Engineer: The target is the InaA protein from Gammaproteobacteria, and the binder is a helical minibinder of 81 residues.

Target sequence: MRIRMPLPKLDSTGQFFEQWWSTQGEWVEQPNQRRGGESGVLRTTTEDGKVIYIKRQENHIYRDIFHPFGQATIIREYKAYCALTKAQVNVPTLIYCGVQNKKAILVTEALDGFIDLDSWMEQNQGQPFYAETLNKILTETATMLAKLHLNKLQHGSLYGKHLFVKAETNEQSLVEVALLDLEKIKKRNTAKEAALHDIPKIKRHSLLNSEQWHFFVNAYEQAFGNKLPKLYQ

Starting binder: MKELYEKWSEKISNVQDAEDLGEANELENKMASKLKETFAKNPDFKKEYEERFEKLEATDGDEDARKEFVSFYIKKVEENQ

Predicted starting complex, target first:
């Protein structure tokens, strides 16, 4: 069982900002200029051996139909970490979030031993207990996503590559699941709206076949507490 | 609506820290609330707005397109308040 650190407060003083901004590492997302700003992700290892990701942004704005002028994505993402932690959805541990001028940093621990769902399926296909372990993964994923949606939260990019899994293919395997890529998280008026927006994306953007999809939807409906016929269209 | 947009624009231009960004996001939320009210009063505007927003997003940051969108946005929301 993971011991969760308290969420750090948003650093509005800049006291530690320069130390984080100057941290060196390998770019895993090269800085990319879009939307009038820049965003990139560094990976590095702390002195105590923990792998961390440092998202660095300058003038990076999130826009949607109701926020056409944009909102600072780091602030939105920080609030998403707070909301998902409160909803008991497993997400990376947030170490630091800070802003100075138009620059912003968000630092998280890597999910040690986790890989995305699609990669897990490709790497483990053909192993003993593959089908049984995958069904446990789909059940745990369904339970996690039902918690998210029952809190009226919508992920916005619910793809197989954003669903993370830690599991081995054996009969006694413990399964852990987690959710990444929180920058599009938003509140919906009802849990059903969030569910019907998010869940179909998994069908379109994962390696699940028809049988696996129907297993997942059935597990999801049980956790959600209502039938959602539109998921079978 | 013009006043909210001008406050947001000033705050965004002069951001120093996280509090400034948080205030800018809150101003954007207030504008979003007024937009939702306007949509409820005028479904034809909602359709026109969605088309213009999609066109704006397709320009990937074109400054003239943004200025035209801002003018359209402020005018239409004020006309329907």
């Amino acid at each position: 069982m993971r011991i969760r650190m308290p969420l750090p407060k948003l650093d509005s003083t800049g006291q530690f900002f320069e130390q984080w901004w100057s941290t060196q590492g390998e770019w895993v997302e090269q800085p990319n200029q879009r939307r009038g700003g820049e965003s990139g992700v560094l990976r590095t290892t702390t002195e105590d051996g923990k792998v961390i990701y440092i998202k660095r942004q300058e003038n990076h704005i999130y826009r949607d139909i109701f926020h056409p002028f944009g909102q600072a994505t780091i602030i939105r993402e920080y609030k998403a970490y707070c909301a998902l932690t409160k909803a008991q959805v497993n997400v990376p541990t947030l170490i630091y979030c800070g802003v100075q001028n138009k620059k912003a940093i968000l630092v998280t621990e890597a999910l040690d031993g986790f890989i995305d769902l699609d990669s897990w399926m490709e790497q483990n296909q053909g192993q003993p207990f593959y089908a049984e372990t995958l069904n446990k993964i789909l059940t745990e994923t369904a339970t996690m996503l039902a918690k998210l949606h029952l809190n009226k939260l919508q992920h916005g990019s619910l793809y197989g590559k954003h669903l993370f899994v830690k599991a081995e293919t054996n009969e006694q395997s413990l399964v852990e699941v987690a959710l990444l890529d929180l920058e599009k998280i938003k509140k919906r008026n009802t849990a059903k709206e969030a569910a019907l927006h998010d869940i179909p994306k998994i069908k379109r953007h994962s390696l699940l076949n028809s049988e696996q999809w129907h297993f997942f939807v059935n597990a999801y409906e049980q956790a959600f507490g209502n039938k959602l016929p539109k998921l079978y269209q | 609506m013009k006043e909210l947009y001008e406050k947001w624009s000033e705050k965004i231009s002069n951001v120093q820290d996280a509090e400034d960004l948080g205030e800018a996001n809150e101003l954007e939320n207030k504008m979003a609330s007024k937009l939702k009210e306007t949509f409820a009063k005028n479904p034809d505007f909602k359709k026109e707005y969605e088309e213009r927003f999609e066109k704006l997003e397709a320009t990937d940051g074109d400054e003239d397109a943004r200025k035209e969108f801002v003018s359209f946005y402020i005018k239409k929301v004020e006309e329907n308040q």

Where do they meet?

Analyst: Mainly along a target loop that presents I65, F66, H67, P68, F69, G70 and Q71. Beside it, target L10, I75 and V99 form a hydrophobic patch. All the structures and binding effects here are computed, and confirming them would take experiments.

Engineer: Take F69I/Y73W, on binder helix 4. Both original rings lie against target F69, and the binder's own F69 also meets target P68.

Analyst: This mutant comes out behind the start in the prediction. It has no reliable pose, so contacts cannot explain why, though the new shapes may fit the loop poorly.

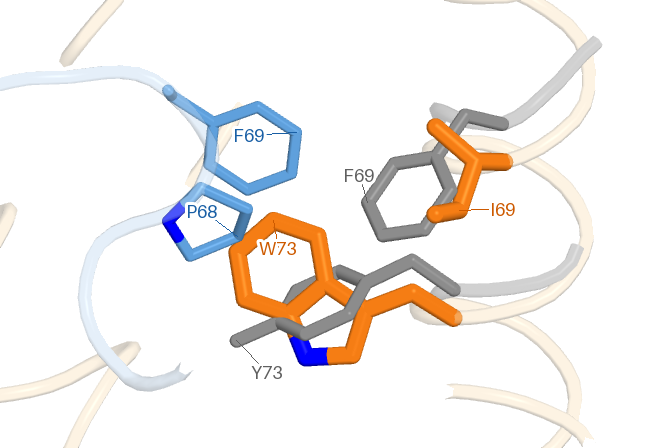
F69I/Y73W overlaid on the earlier pose near target P68 and F69, with old side chains gray, new ones orange and target residues blue. The close-ups each come from a single predicted structure, whose polar contacts are dashed; a bond that most other predictions lack is treated as absent in the text.

Engineer: What about A18Q/L21V on helix 2? Binder A18 touches target L10 and V99, while L21 rests on target A72, I75 and V99.

Analyst: It is inferior to the start by the score, and its placement is uncertain. A longer polar residue and a shortened hydrophobic one could each suit this greasy patch badly.

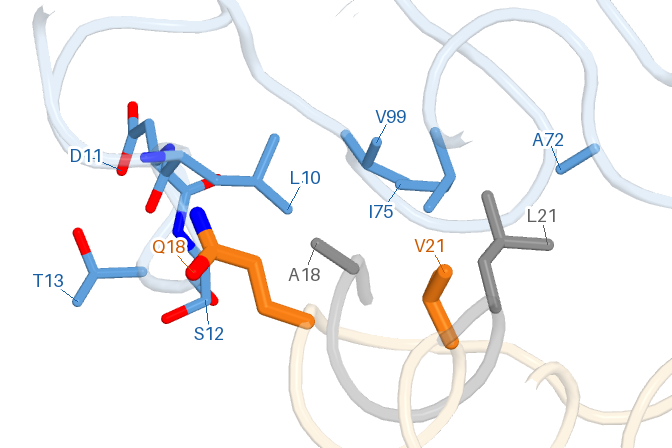
A18Q/L21V superimposed on the earlier pose, with target L10, A72, I75 and V99.

Engineer: In W8L/Y49I, the helix 1 tryptophan contacts target F69. The helix 3 tyrosine leans on target I65 and hydrogen-bonds to its backbone.

Analyst: The prediction puts it behind the start, without settling on a pose. Both side chains shrink and isoleucine lacks the hydroxyl for that bond, so either mutation could be responsible.

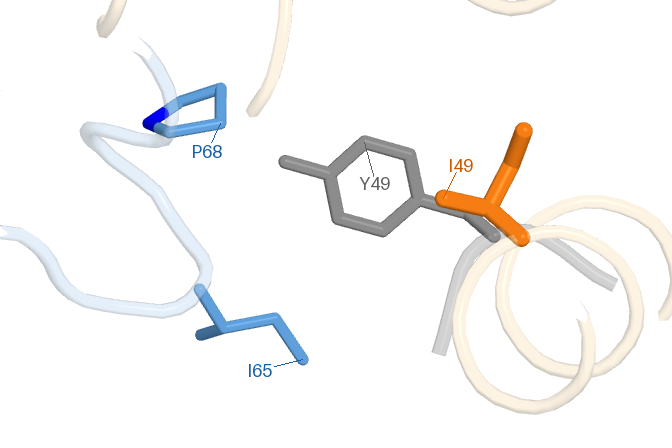
Y49I laid onto the earlier pose beside target I65 and P68.

Engineer: And A18E/N25L? Binder A18 sits by target L10 and V99, and N25, further along helix 2, hydrogen-bonds with target Q71 and the A72 backbone.

Analyst: By the score it is inferior, so the start stays. No dependable pose emerges. Burying a charge could be costly, as could losing the amide that bonds to the target backbone.

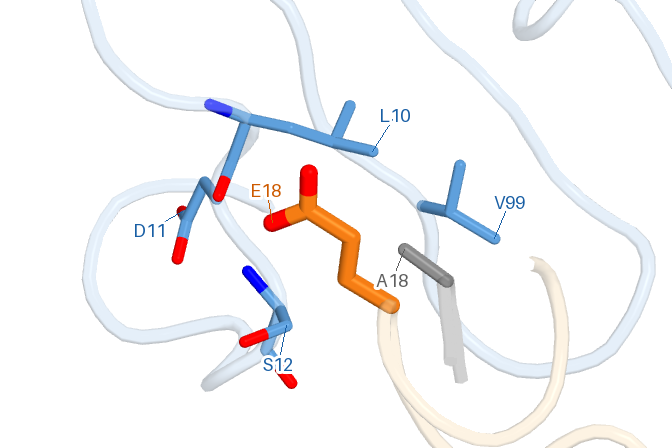
A18E overlaid on the earlier pose among target L10, D11, S12 and V99.

Engineer: Consider I12M/V70A. Binder I12, on helix 1, has no consistent target contact, and V70, on helix 4, touches target F69.

Analyst: This comes out far ahead in the prediction and becomes the best design so far. Binder A70 still meets target F69, M12 has no consistent partner, and binder Y73 now reaches target P68. Alanine may let the loop settle closer, but the two mutations' contributions cannot be separated.

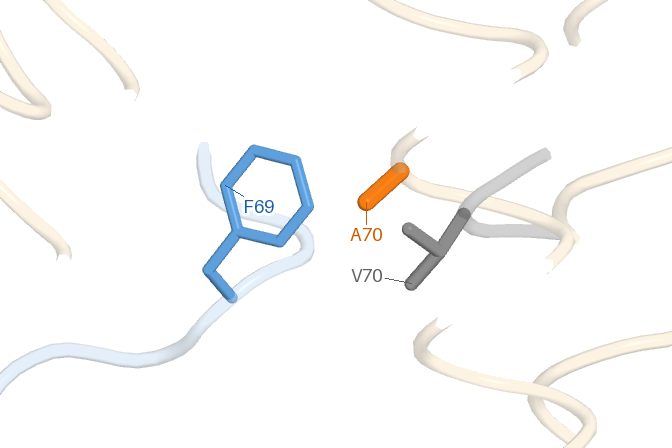
V70A beside target F69.

Engineer: On that new background, what does E28N/N29H do? On helix 2, E28 lies against target H67 and F69 and hydrogen-bonds to the F69 and G70 backbone. Binder N29 bonds to target H67 and Q71.

Analyst: It falls far behind in the prediction. N28 keeps only the G70 bond, and H29 just grazes H67. Binder N25 also loses its bond to target Q71, and binder M31 its contact with target F69, suggesting that disturbing this polar network loosens its surroundings.

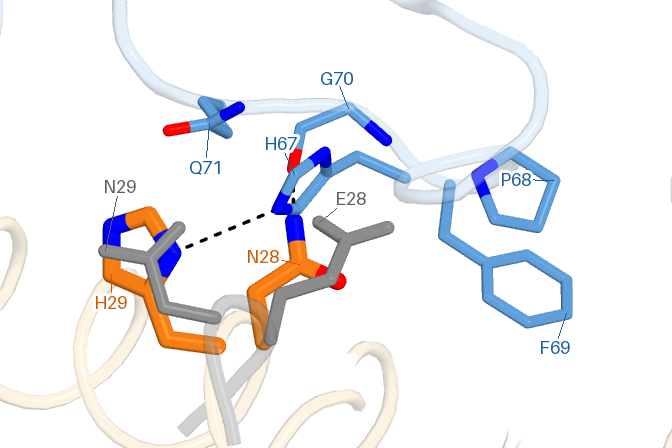
E28N/N29H along target H67 through Q71.

Engineer: How about N25I/Y49Q? Binder N25 hydrogen-bonds with target Q71 and A72, and Y49 with the backbone of target I65.

Analyst: That mutant is far inferior by the score, with no trustworthy pose to inspect. Isoleucine's side chain cannot hydrogen-bond and glutamine lacks tyrosine's ring and reach, so two separate footholds may suffer.

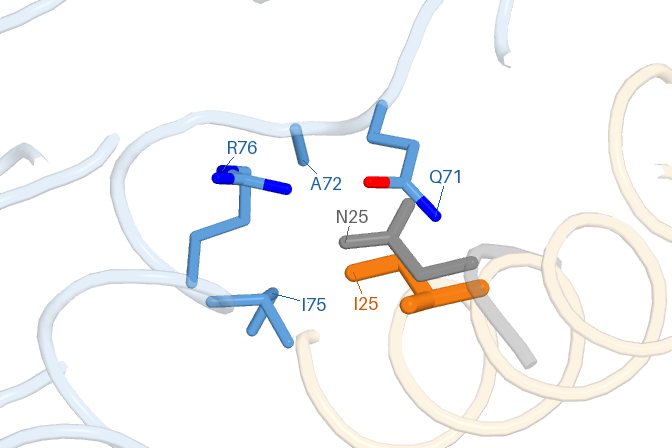
N25I superimposed on the earlier pose near target Q71, A72, I75 and R76.

Engineer: Suppose E28N comes alone, replacing the glutamate that bonds to the backbone of target F69 and G70.

Analyst: It comes out behind in the prediction. N28 touches target H67 and Q71 and holds the G70 bond but loses F69, while binder R66 ends up near the likewise positive target R63. Glutamate's length and charge probably help it engage both backbone positions. The larger drop with E28N/N29H suggests that histidine adds harm in that pair.

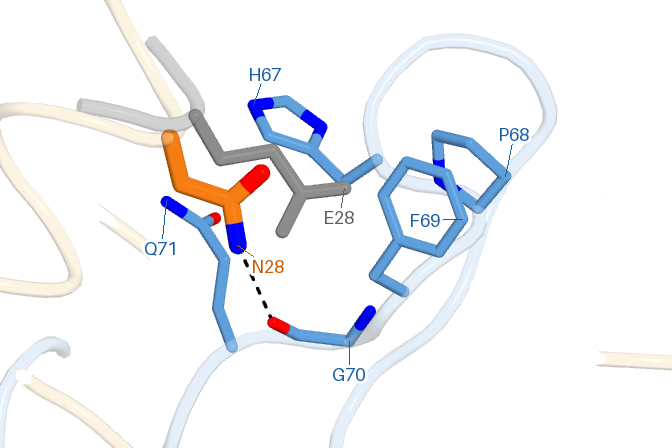
E28N with target H67, P68, F69, G70 and Q71.

Engineer: A18S adds a hydroxyl to the binder alanine facing target L10 and V99. How does it fare?

Analyst: It is inferior by the score. Serine keeps both contacts, and binder R66 again approaches target R63. The local contacts don't explain the loss, though a hydroxyl may be unwelcome among hydrophobic neighbors.

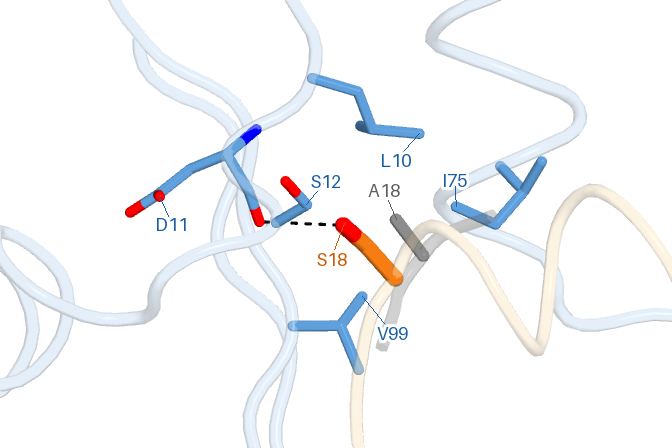
A18S among target L10, S12, I75 and V99.

Engineer: Q16M/A18V changes that same alanine, along with binder Q16, a loop residue sharing a backbone hydrogen bond with target N101.

Analyst: The pair lands behind in the prediction. M16 loses that bond and only brushes target D11 and S12, while V18 shifts to target I75, Y78 and C97. Binder L21 loses its packing on target A72, N25 its bond there, and Y73 its contact with target P68. Extra bulk at position 18 may displace the helix, although Q16M could contribute.

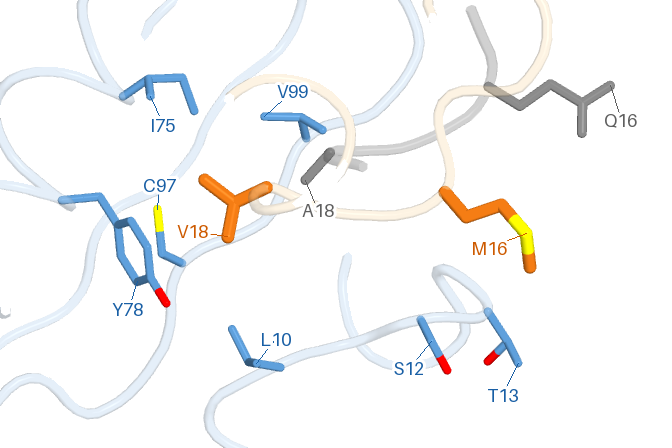
Q16M/A18V with target L10, S12, I75, Y78, C97 and V99.

Engineer: What happens with G22I? This helix 2 glycine makes only marginal contact with target I75.

Analyst: It is superior by the score and is carried forward. I22 nestles against target L10 and I75, probably filling space that glycine leaves empty over the hydrophobic patch. Replacing glycine may also steady the helix.

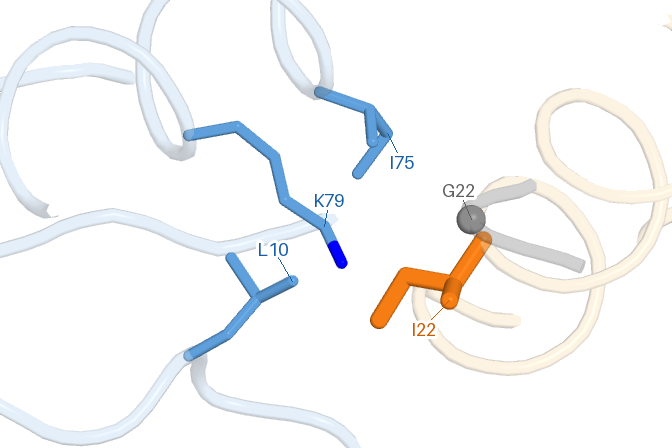
G22I near target L10, I75 and K79.

Engineer: Then V15L/F69K. Binder V15, in a loop, touches target N101, and binder F69 lies against target P68 and F69.

Analyst: In the prediction it comes out far behind the best design so far and cannot be placed reliably. A charged lysine against those nonpolar rings is a plausible cause, but V15L may matter too.

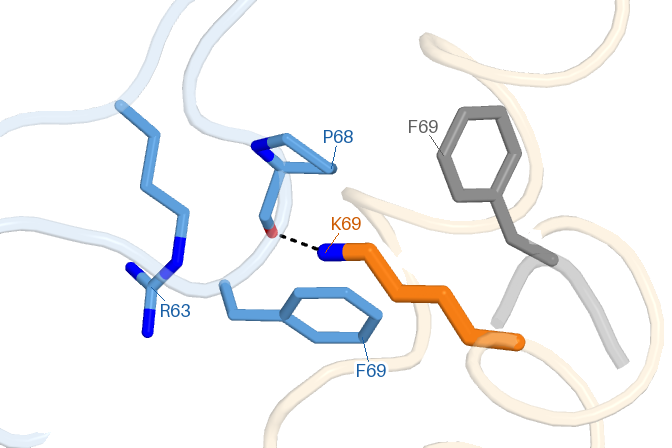
Binder F69K with target R63, P68 and F69.

Engineer: And D60P/Y73V? Binder D60, in a loop, forms a salt bridge with target R35, while Y73 contacts target P68 and F69.

Analyst: This mutant comes out ahead in the prediction, and both mutations are kept. P60 has no lasting target contact, and V73 retains target F69. Binder W8, M12 and Y49 gain contacts with target G70, I61 and P68, respectively. Meanwhile binder A32 leaves target F66 and H67, and the two F69 rings part. The smaller valine may let the target loop reseat, or proline may stiffen the binder loop.

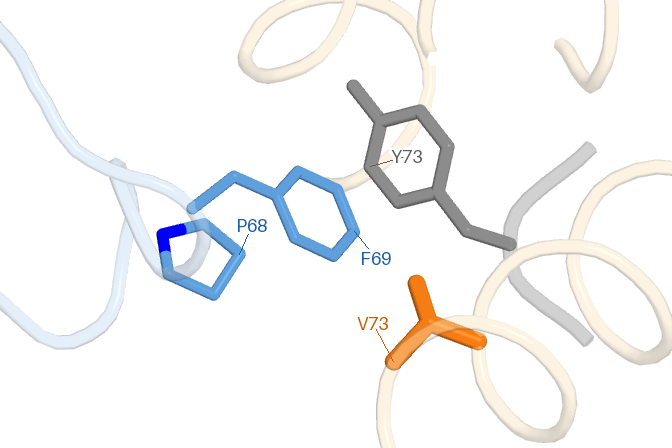
Y73V beside target P68 and F69.

Engineer: S13D alters a helix 1 serine that just skims target K102. What follows?

Analyst: It is about level by the score and is not adopted. D13 still hardly reaches K102, with no salt bridge, so the position seems peripheral. Binder E28 trades its bond to target G70 for bonds to H67 and Q71.

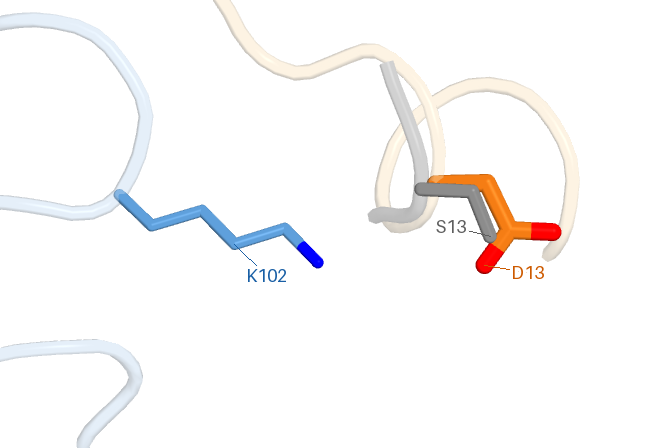
S13D next to target K102.

Engineer: What of Q16E/F39L? Binder Q16 has its backbone bond to target N101, and F39, on helix 2, rests on target F66.

Analyst: The prediction is roughly a tie, so the best design so far stands. E16 keeps the bond, which needs no particular side chain, while L39 loses F66. Binder M1 picks up target F69, and E28 makes the same trade as before. The F39 contact may be dispensable, or offset by these shifts.

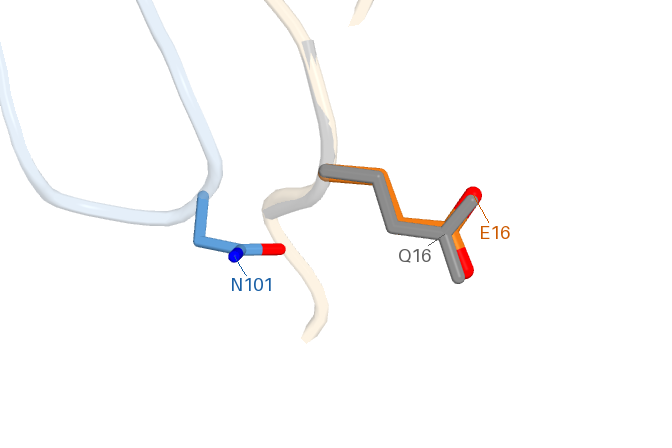
Q16E beside target N101.

Engineer: In Y5F/N29E, the helix 1 tyrosine touches target F69, and the asparagine hydrogen-bonds to target Q71.

Analyst: The score is essentially unchanged, and neither mutation is kept. F5 still meets target F69, and E29 bonds to target H67 and Q71. Apparently the ring suffices at position 5, and glutamate supplies bonds at 29 that histidine does not.

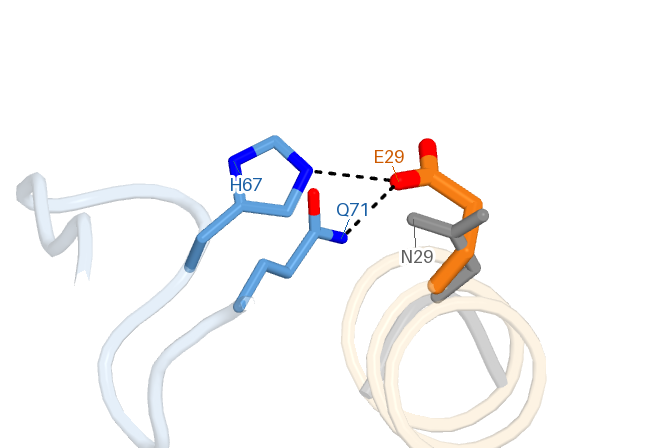
N29E with target H67 and Q71.

Engineer: Which design ranks highest overall?

Analyst: The one carrying I12M/G22I/D60P/V70A/Y73V. It comes out far ahead of the start in the prediction, with a confidently modelled interface.

Its sequence: MKELYEKWSEKMSNVQDAEDLIEANELENKMASKLKETFAKNPDFKKEYEERFEKLEATPGDEDARKEFASFVIKKVEENQ

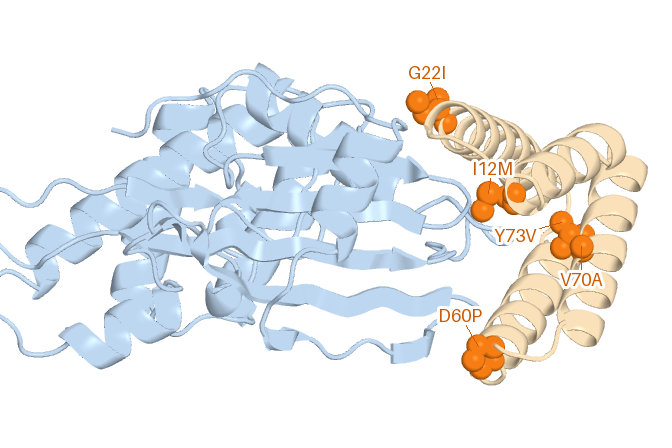
The whole final complex, with the target pale blue, the binder pale orange and side chains that differ from the start as orange spheres.

Engineer: So what does this target want from a binder?

Analyst: The predictions favor a nonpolar cradle for target P68 and F69, with aromatics at binder positions 5, 8 and 69 beside smaller residues at 70 and 73. Those preferences come from paired mutations and remain tentative. Over target L10, I75 and V99, they favor alanine at binder 18 and larger hydrophobic side chains at 21 and 22.

They also favor hydrogen bonds to the target loop's backbone from binder N25, E28 and Y49, with asparagine or glutamate at 29 reaching target Q71. Binder positions 13, 16 and 39 look more tolerant. For predicted binding, avoid shortening E28 or putting polar or bulky residues at 18, and be wary of a hydrophobic residue at 25, histidine at 29 or a charge at binder 69.